# Minibinder swaps against a Campylobacter HTH crp-type domain-containing protein

The binder covered a largely hydrophobic helical face of the target, an HTH crp-type domain-containing protein from Campylobacter, along with neighbouring strands and loops. All structures and all shifts in binding described here came from computation, with no experimental check.

Target sequence: MIDRLNNDYSEKFDFLSRERIAKFRRESYARGDVIYAQKFKFIILLRGRAKLNCYENGKEFIFSFIRSGAYVCLDKNTSLEILSDCETLQINISELFGLLGDEFASSIINALIKNIYSQRILIKEIVFAKIQTRILNFLNRIANADKIVELPFNIMTLASLLGAPRQNVSQAITKLVNDKKIVKLKGNRIKIL

Starting binder, 63 residues: FFFFFFNDGDLELLKEMKKQKGKEGMRRLFKDSIDDEEFESFIENLEGFKSFGDVFFFFFFKD

Predicted complex (target, then binder):
């Protein structure tokens, strides 16, 4: 479950020259250590595993798991919690792009775009589950005392009324039936179980 | 109970990259990742973004 929220920047650092790597600060950490930054800090995780913690208004939000070969940019509202003994390369972000060739810079852009589209997929999954709840709430509101709903229209028209894609509503109804939340009856009727 | 992660360090990476590479350097770095119209709009708005969430929503509502 937590892996679905992972903003994985698993870009390899193999194209960093030895000369450029020498300008990073190399640091080792043990499980349980936490890395903070007051200014933006770019961190490459050479070995080990870590968890990125994000905060907003003092509340911790969403964990991202960082694996060997990935990078992260910390700010004052984030911290990197070490999950296994690790080795890192660190540099302040203001110094980073004087060192990078375009290949590495392009890999950062590609990773960010891939991350955006991965999160877009996850958000659409949340919307789909919300559609199931919206359908069930609608049915409960118009059901009679026996929990039977008589629809004056077909299920595809229901999608238009809910403002949702027809295929998502159809899939949600199928899942509600399969999960034994509702039963389809003759005559455009639905029994709520 | 489902939260999305937006790392503002990623926004700062983009802003610093633009500062050091310039607009045409950024165009070169994006290559075929977005079309020219999307690139012009993105670069024009980048300085006004306040969080990486703004970046996310810029791309989220594109078809």
């Amino acid at each position: 479950m937590i892996d679905r929220l992972n903003n994985d920047y698993s870009e390899k650092f193999d194209f960093l020259s030895r000369e450029r790597i020498a300008k990073f600060r190399r640091e080792s950490y043990a499980r349980g250590d936490v890395i903070y930054a007051q200014k933006f800090k770019f961190i490459i995780l050479l070995r080990g595993r870590a968890k990125l913690n994000c905060y907003e208004n003092g509340k911790e939000f969403i964990f991202s798991f960082i694996r060997s070969g990935a990078y992260v940019c910390l700010d004052k509202n984030t911290s990197l919690e070490i999950l296994s003994d690790c080795e890192t390369l660190q540099i302040n972000i203001s110094e980073l792009f004087g060192l990078l060739g375009d290949e590495f810079a392009s890999s950062i852009i590609n990773a960010l775009i891939k991350n955006i589209y991965s999160q877009r997929i996850l958000i659409k999954e949340i919307v789909f589950a919300k559609i199931q709840t919206r359908i069930l709430n609608f049915l409960n509101r118009i059901a009679n005392a026996d929990k039977i709903v008589e629809l004056p229209f077909n299920i595809m028209t229901l999608a238009s009324l809910l403002g949702a894609p027809r295929q998502n509503v159809s899939q949600a109804i199928t899942k509600l039936v399969n999960d034994k939340k509702i039963v389809k009856l003759k005559g455009n009727r639905i029994k709520i179980l | 109970f489902f939260f999305f992660f937006f790392n503002d360090g990623d926004l700062e990476l983009l802003k610093e990259m633009k500062k050091q590479k310039g607009k045409e350097g950024m165009r070169r770095l994006f290559k075929d990742s977005i079309d020219d119209e999307e690139f012009e709009s993105f670069i024009e708005n980048l300085e006004g973004f306040k969080s990486f969430g703004d970046v996310f929503f810029f791309f989220f509502f594109k078809d």

Each step applied swaps to the parent, meaning the best design up to that point. Binder residues are identified by position, while labels such as I126 always belong to the target.

## Step 1: F to L at position 2

This loop phenylalanine rested against I126. Predicted binding was about the same after the swap, and the parent stayed. Leucine also reached I126, so an aromatic ring seemed unnecessary for that contact.

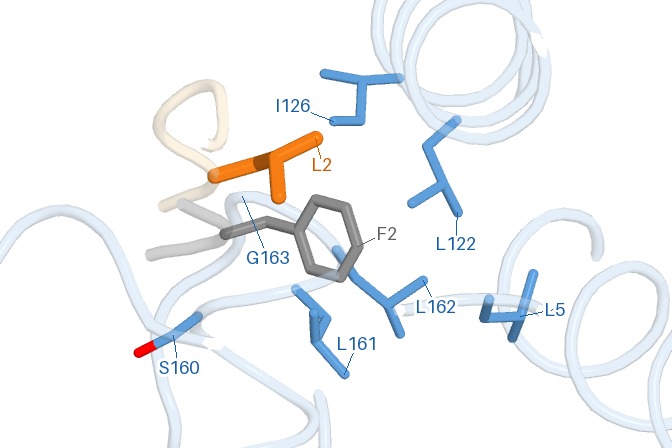
F to L at position 2 near I126 and L122, with the old side chain gray, the new one orange and target residues blue. Only one of the repeated predictions is pictured each time, with dashes for its possible hydrogen bonds; the discussion ignores those that don't recur across predictions.

## Step 2: L to Y at position 14

The leucine, in the binder's first helix, lay against L112. Tyrosine was expected to hurt and was dropped. No reliable binding arrangement emerged, though a bulky ring with a hydroxyl may have suited this hydrophobic spot poorly.

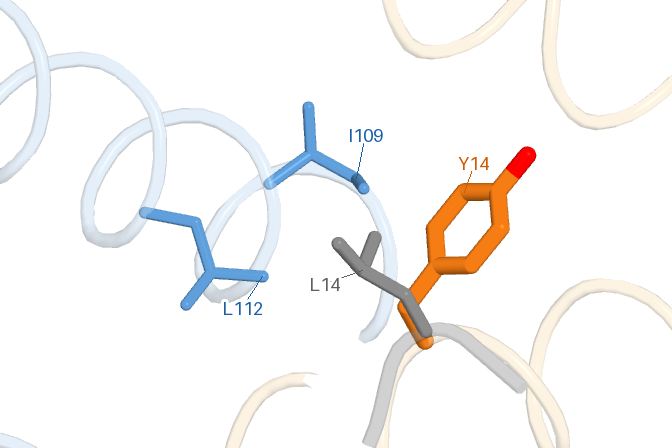
L to Y at position 14, beside I109 and L112.

## Step 3: F to T at position 5, E to K at 16, F to E at 60

The loop phenylalanine at position 5 touched N7, C54 and I62 and made backbone hydrogen bonds to N7 and Q119. The glutamate met F97, and position 60, in the fourth helix, covered R120 and I123.

The variant came out behind in the prediction and was discarded. Its placement was too uncertain to assign contacts, although removing two rings plausibly cost hydrophobic packing.

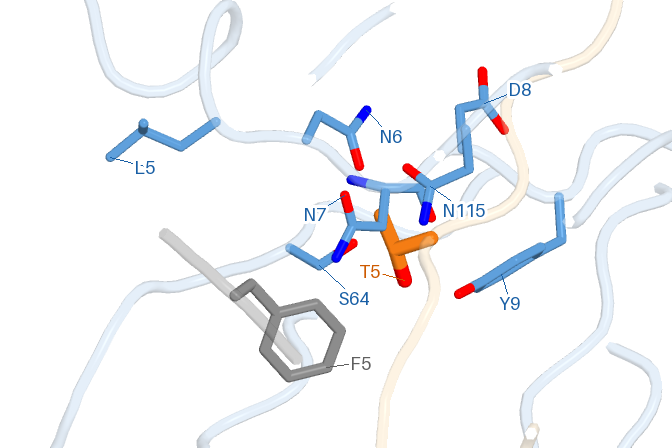
F to T at position 5, overlaid on the parent's pose near N7, Y9 and N115.

## Step 4: F to P at position 4, F to R at 5, L to V at 29

Position 4 leaned on Q119 and I123, position 5 had the contacts just described, and the second-helix leucine touched D102, A105 and I109.

Predicted binding was stronger, making this the new parent. Proline kept I123, arginine lay against F61 and F63, and valine retained leucine's partners while adding packing and a backbone hydrogen bond with S106. A stiffer loop or a closer-seated helix could have explained the gain, but no swap was isolated.

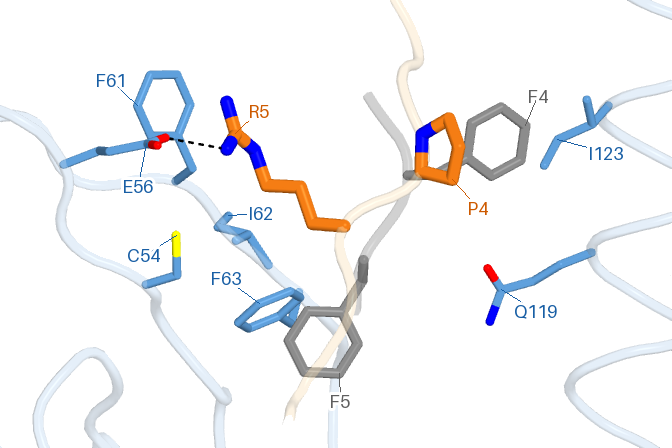
F to P at position 4 and F to R at 5, with F61, F63 and I123.

## Step 5: G to A at position 9, Q to K at 20, K to F at 21

In the first helix, glycine only grazed F40, C73, D75 and I93, and glutamine touched F97. Lysine formed a salt bridge with D102 and hydrogen-bonded to the L100 backbone.

The prediction was essentially level, so the parent remained. Alanine met C73, the new lysine added a hydrogen bond to the F97 backbone, and phenylalanine covered L100, G101 and A105. These gains may have offset the lost polar contacts.

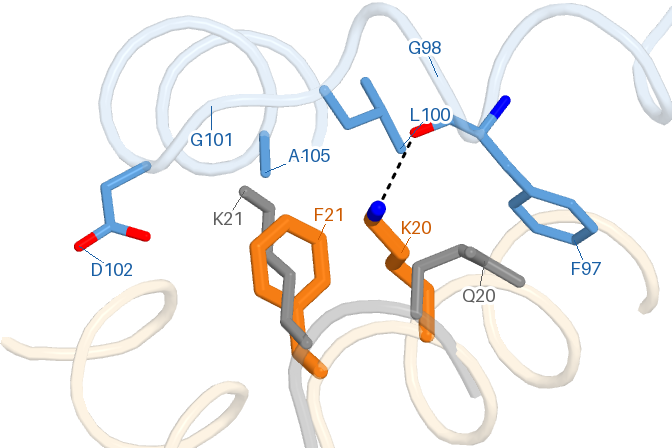
Q to K at position 20 and K to F at 21, near F97, L100 and D102.

## Step 6: F to R at position 2, P to A at 4, L to M at 13

In the parent, these residues touched L122, I123, and the F42 and C73 pair, respectively. The variant was expected to be a weaker binder and was set aside.

Arginine hydrogen-bonded to the G163 backbone, alanine kept I123, and methionine additionally reached Y71, F97 and I108. Broader contact did not pay off, perhaps because the loop lost both a hydrophobic ring and proline's rigidity.

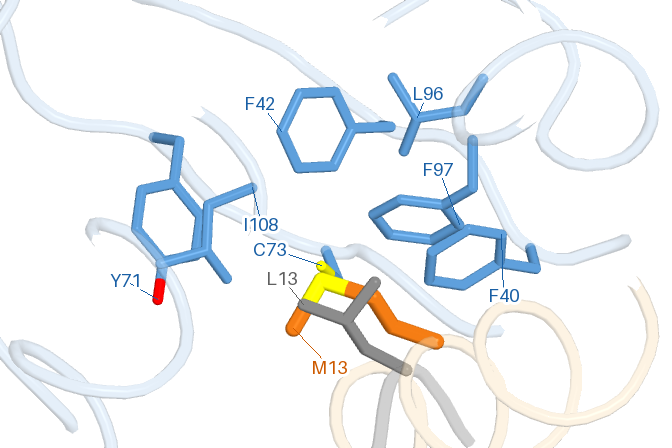
L to M at position 13, among F42, Y71, C73, F97 and I108.

## Step 7: E to L at position 16

The glutamate now sat against I93. Leucine was expected to enhance affinity and was carried forward. It contacted I93, L96 and F97, probably suiting this oily patch better than a carboxylate, which is costly to remove from water.

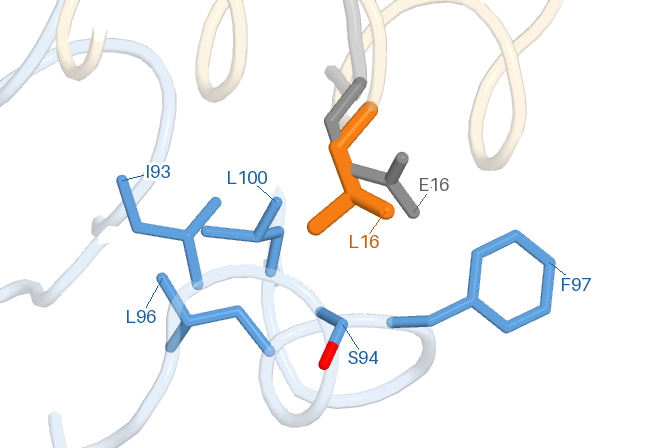
E to L at position 16, facing I93, L96 and F97.

## Step 8: M to T at position 17, S to Y at 33, F to Q at 59

Methionine reached L100, A105, I108 and I109, while serine brushed I109 and I113. Phenylalanine covered I116 and made a backbone hydrogen bond to R120.

Predicted binding was far weaker, and the parent was retained. Threonine lost both isoleucines and glutamine merely skimmed R120. Tyrosine gained I113 packing and a hydrogen bond to N110, apparently too little to replace the hydrophobic contacts.

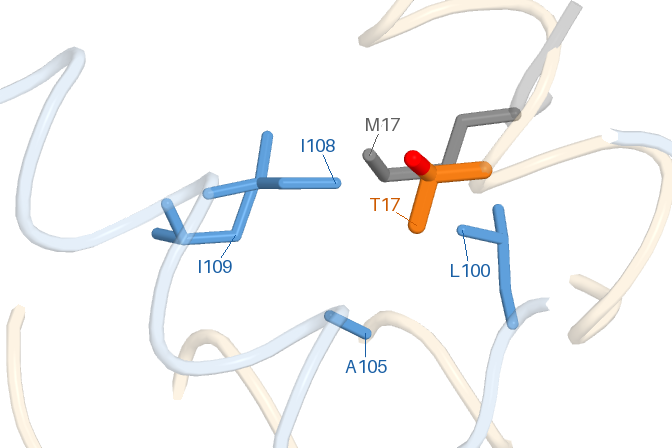
M to T at position 17, with L100, A105, I108 and I109.

## Step 9: G to A at position 9, D to N at 10, S to A at 33

Glycine and serine made only glancing contacts, near C73 and I113 respectively, while aspartate touched C73 and L112. This combination came out ahead in the prediction and became the parent.

Alanine at position 9 settled against F40 and C73, asparagine kept C73, and alanine at 33 met I113. Helix-favoring methyl groups and one less charge on a nonpolar surface may have contributed together. Position 9 could not take sole credit, since the same swap featured in the level step 5.

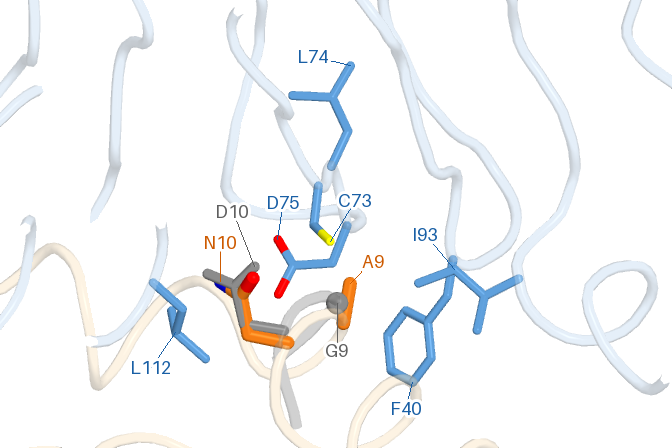
G to A at position 9 and D to N at 10, near F40, C73 and L112.

## Step 10: P to D at position 4, L to F at 14, R to K at 28

Proline lightly touched Q119, leucine met L112, and arginine paired with D102. The swaps were expected to reduce affinity sharply and were not kept.

Aspartate only grazed I62, phenylalanine touched I109 and L112, and lysine preserved the salt bridge. Positions 13, 33 and 52 lost hydrophobic contacts, suggesting that a ring at 14 could disturb nearby packing, consistent with step 2. The loop swap may also have mattered.

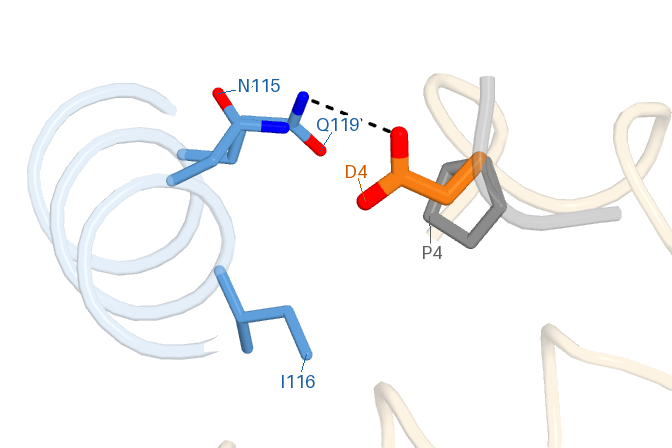
P to D at position 4, near N115, I116 and Q119.

## Step 11: F to H at position 3, E to R at 12, L to A at 16

The phenylalanine had no lasting target contact, glutamate lay on F40 and I93, and leucine covered I93, L96 and F97. The variant fell far behind in the prediction, leaving the parent in place.

Histidine found no stable partner, arginine kept glutamate's neighbours, and alanine held only F97. Given step 7, shortening position 16 was a likely contributor.

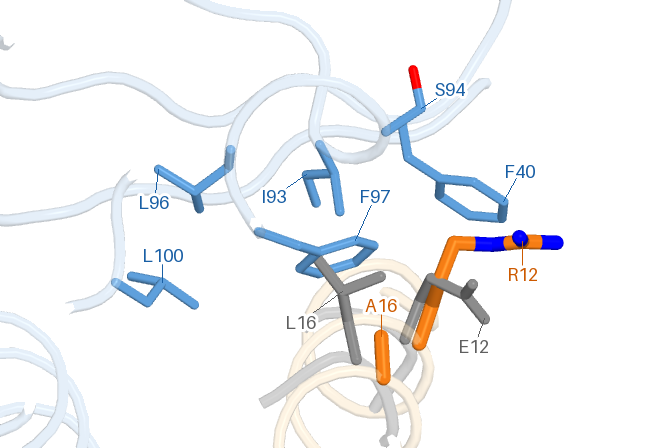
E to R at position 12 and L to A at 16, beside F40, I93 and F97.

## Step 12: F to S at position 1, F to L at 56

The terminal phenylalanine had no consistent partner, whereas the one in the fourth helix touched I116, Q119 and I123. The result was expected to be a stronger binder and took over as parent.

Serine brushed R134, leucine kept both isoleucines, and position 60 gained I116. The smaller leucine may have let its helix settle better, though the swaps were not tried separately.

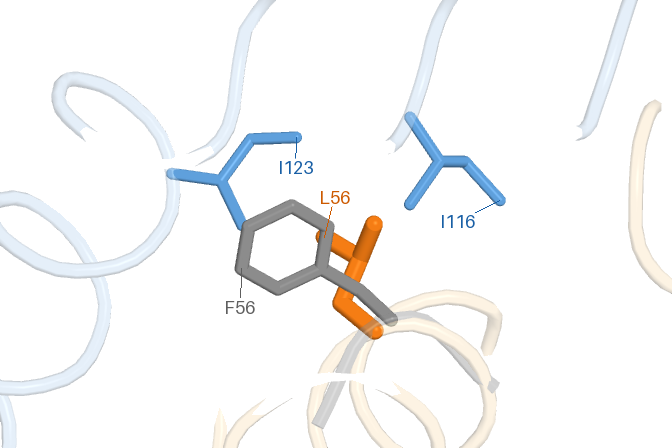
F to L at position 56 by I116 and I123, with the old binder overlaid on the new pose.

## Step 13: F to Y at position 2, L to W at 13

Phenylalanine now nestled among I131, R134, L162 and A164, with a backbone hydrogen bond to R134. Leucine touched F42 and I93.

Predicted binding was much weaker, so neither swap survived. Tyrosine had no persistent contact. Tryptophan spread across C73, I93, F97, I108, I109 and L112, but positions 7 and 16 lost contacts, possibly because its bulk displaced the helix.

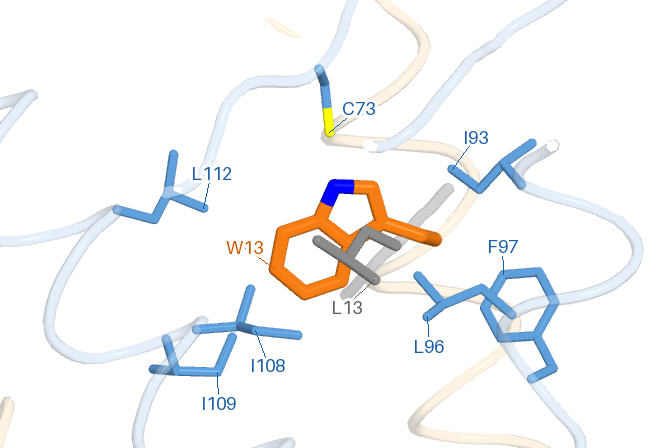
L to W at position 13, among C73, I93, F97 and I108.

## Step 14: S to W at position 1, Q to Y at 20, F to L at 61

Serine skimmed R134, and phenylalanine lay on K124 and V127. Glutamine touched F97, G98 and L100, hydrogen-bonding to the backbones of the last two.

The set was expected to hurt badly and was dropped. The binder shifted, and neither tryptophan nor leucine held the target. Tyrosine covered F97, L100, G101 and A105 without glutamine's hydrogen bonds, so lost anchoring probably contributed.

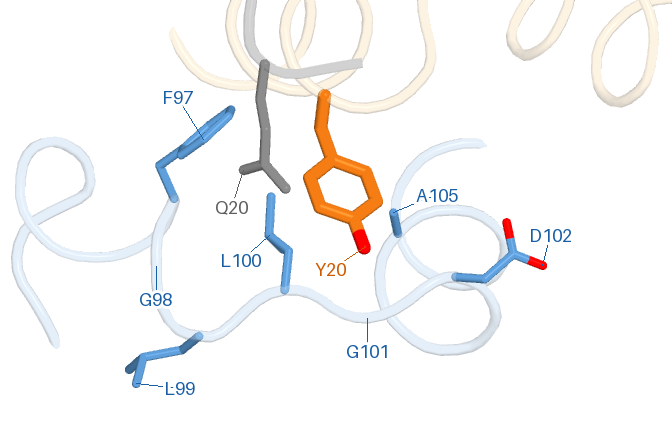
Q to Y at position 20, near F97, G98 and L100.

## Step 15: D to A at position 8

This first-helix aspartate made a backbone hydrogen bond to D75. Alanine came out behind in the prediction and was not adopted. It kept that bond and added F40, while position 16 lost S94. The contacts offered no clear explanation.

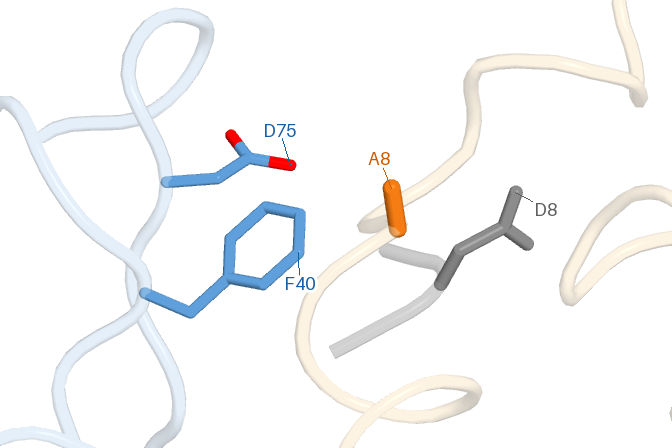
D to A at position 8, beside F40 and D75.

## Step 16: S to E at position 1, K to D at 19, V to R at 29

Serine lay loosely by R134 and lysine rested on F97. Valine touched A105 and I109, with a backbone hydrogen bond to S106.

A large drop in affinity was predicted, and the parent stood. Glutamate found no lasting partner and aspartate scarcely reached F97. Arginine retained S106 and I109 and paired with D102, but it lost A105, and position 28 lost its own D102 bridge. The new bridge thus seemed only to replace an existing one.

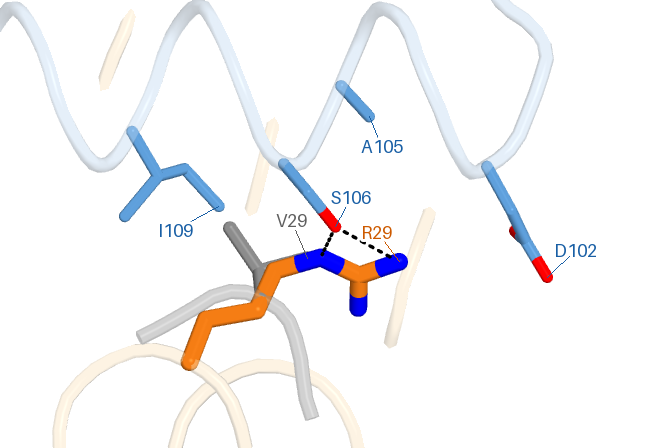
V to R at position 29, with D102, A105, S106 and I109.

## Step 17: V to E at position 29

The same valine, seated on A105 and I109, was swapped alone. Predicted binding was weaker, and valine stayed. Glutamate hydrogen-bonded to S106 and touched I109 but, like arginine, lost A105. A compact nonpolar side chain appeared to fit better than a long one of either charge.

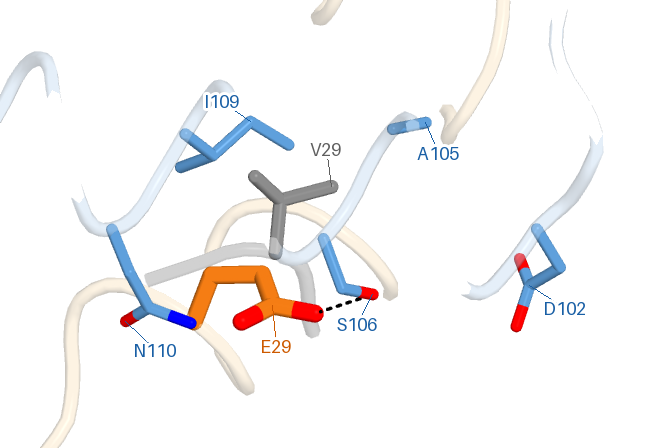
V to E at position 29, near D102, A105, S106 and I109.

## What the predictions favored for this target

The best design came from step 12 and included the swaps from steps 4, 7 and 9. It was expected to be a far stronger binder than the start, with a confidently modelled interface.

Final binder: SFFPRFNDANLELLKLMKKQKGKEGMRRVFKDAIDDEEFESFIENLEGFKSFGDVLFFFFFKD

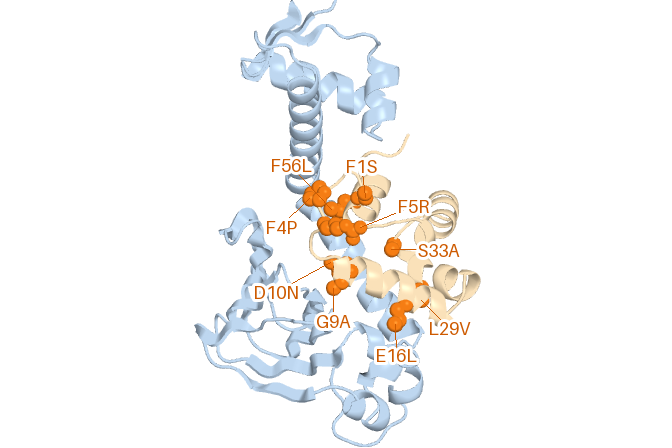
The final complex, with the target pale blue, the binder pale orange and side chains changed from the start as orange spheres.

The predictions favored medium-sized hydrophobic side chains on the first helix: leucines at positions 13, 14 and 16 against F42, L112 and F97, and methionine at 17 against I108 and I109. Small nonpolar residues suited positions 9, 29 and 33. Leucine at 56 and phenylalanines at 52, 59 and 60 covered the surface around I116, while phenylalanines at 2 and 61 held the ends. At the polar edge, glutamine at 20 bonded to the target backbone, and basic residues at 21 and 28 paired with D102.

Single swaps argued against glutamate at 16 or 29, tyrosine at 14 and alanine at 8. Combined swaps suggested, less firmly, avoiding large rings at 13 and 20, shorter side chains at 16 and 17, and polar replacements for the contacting phenylalanines at 2, 59 and 60.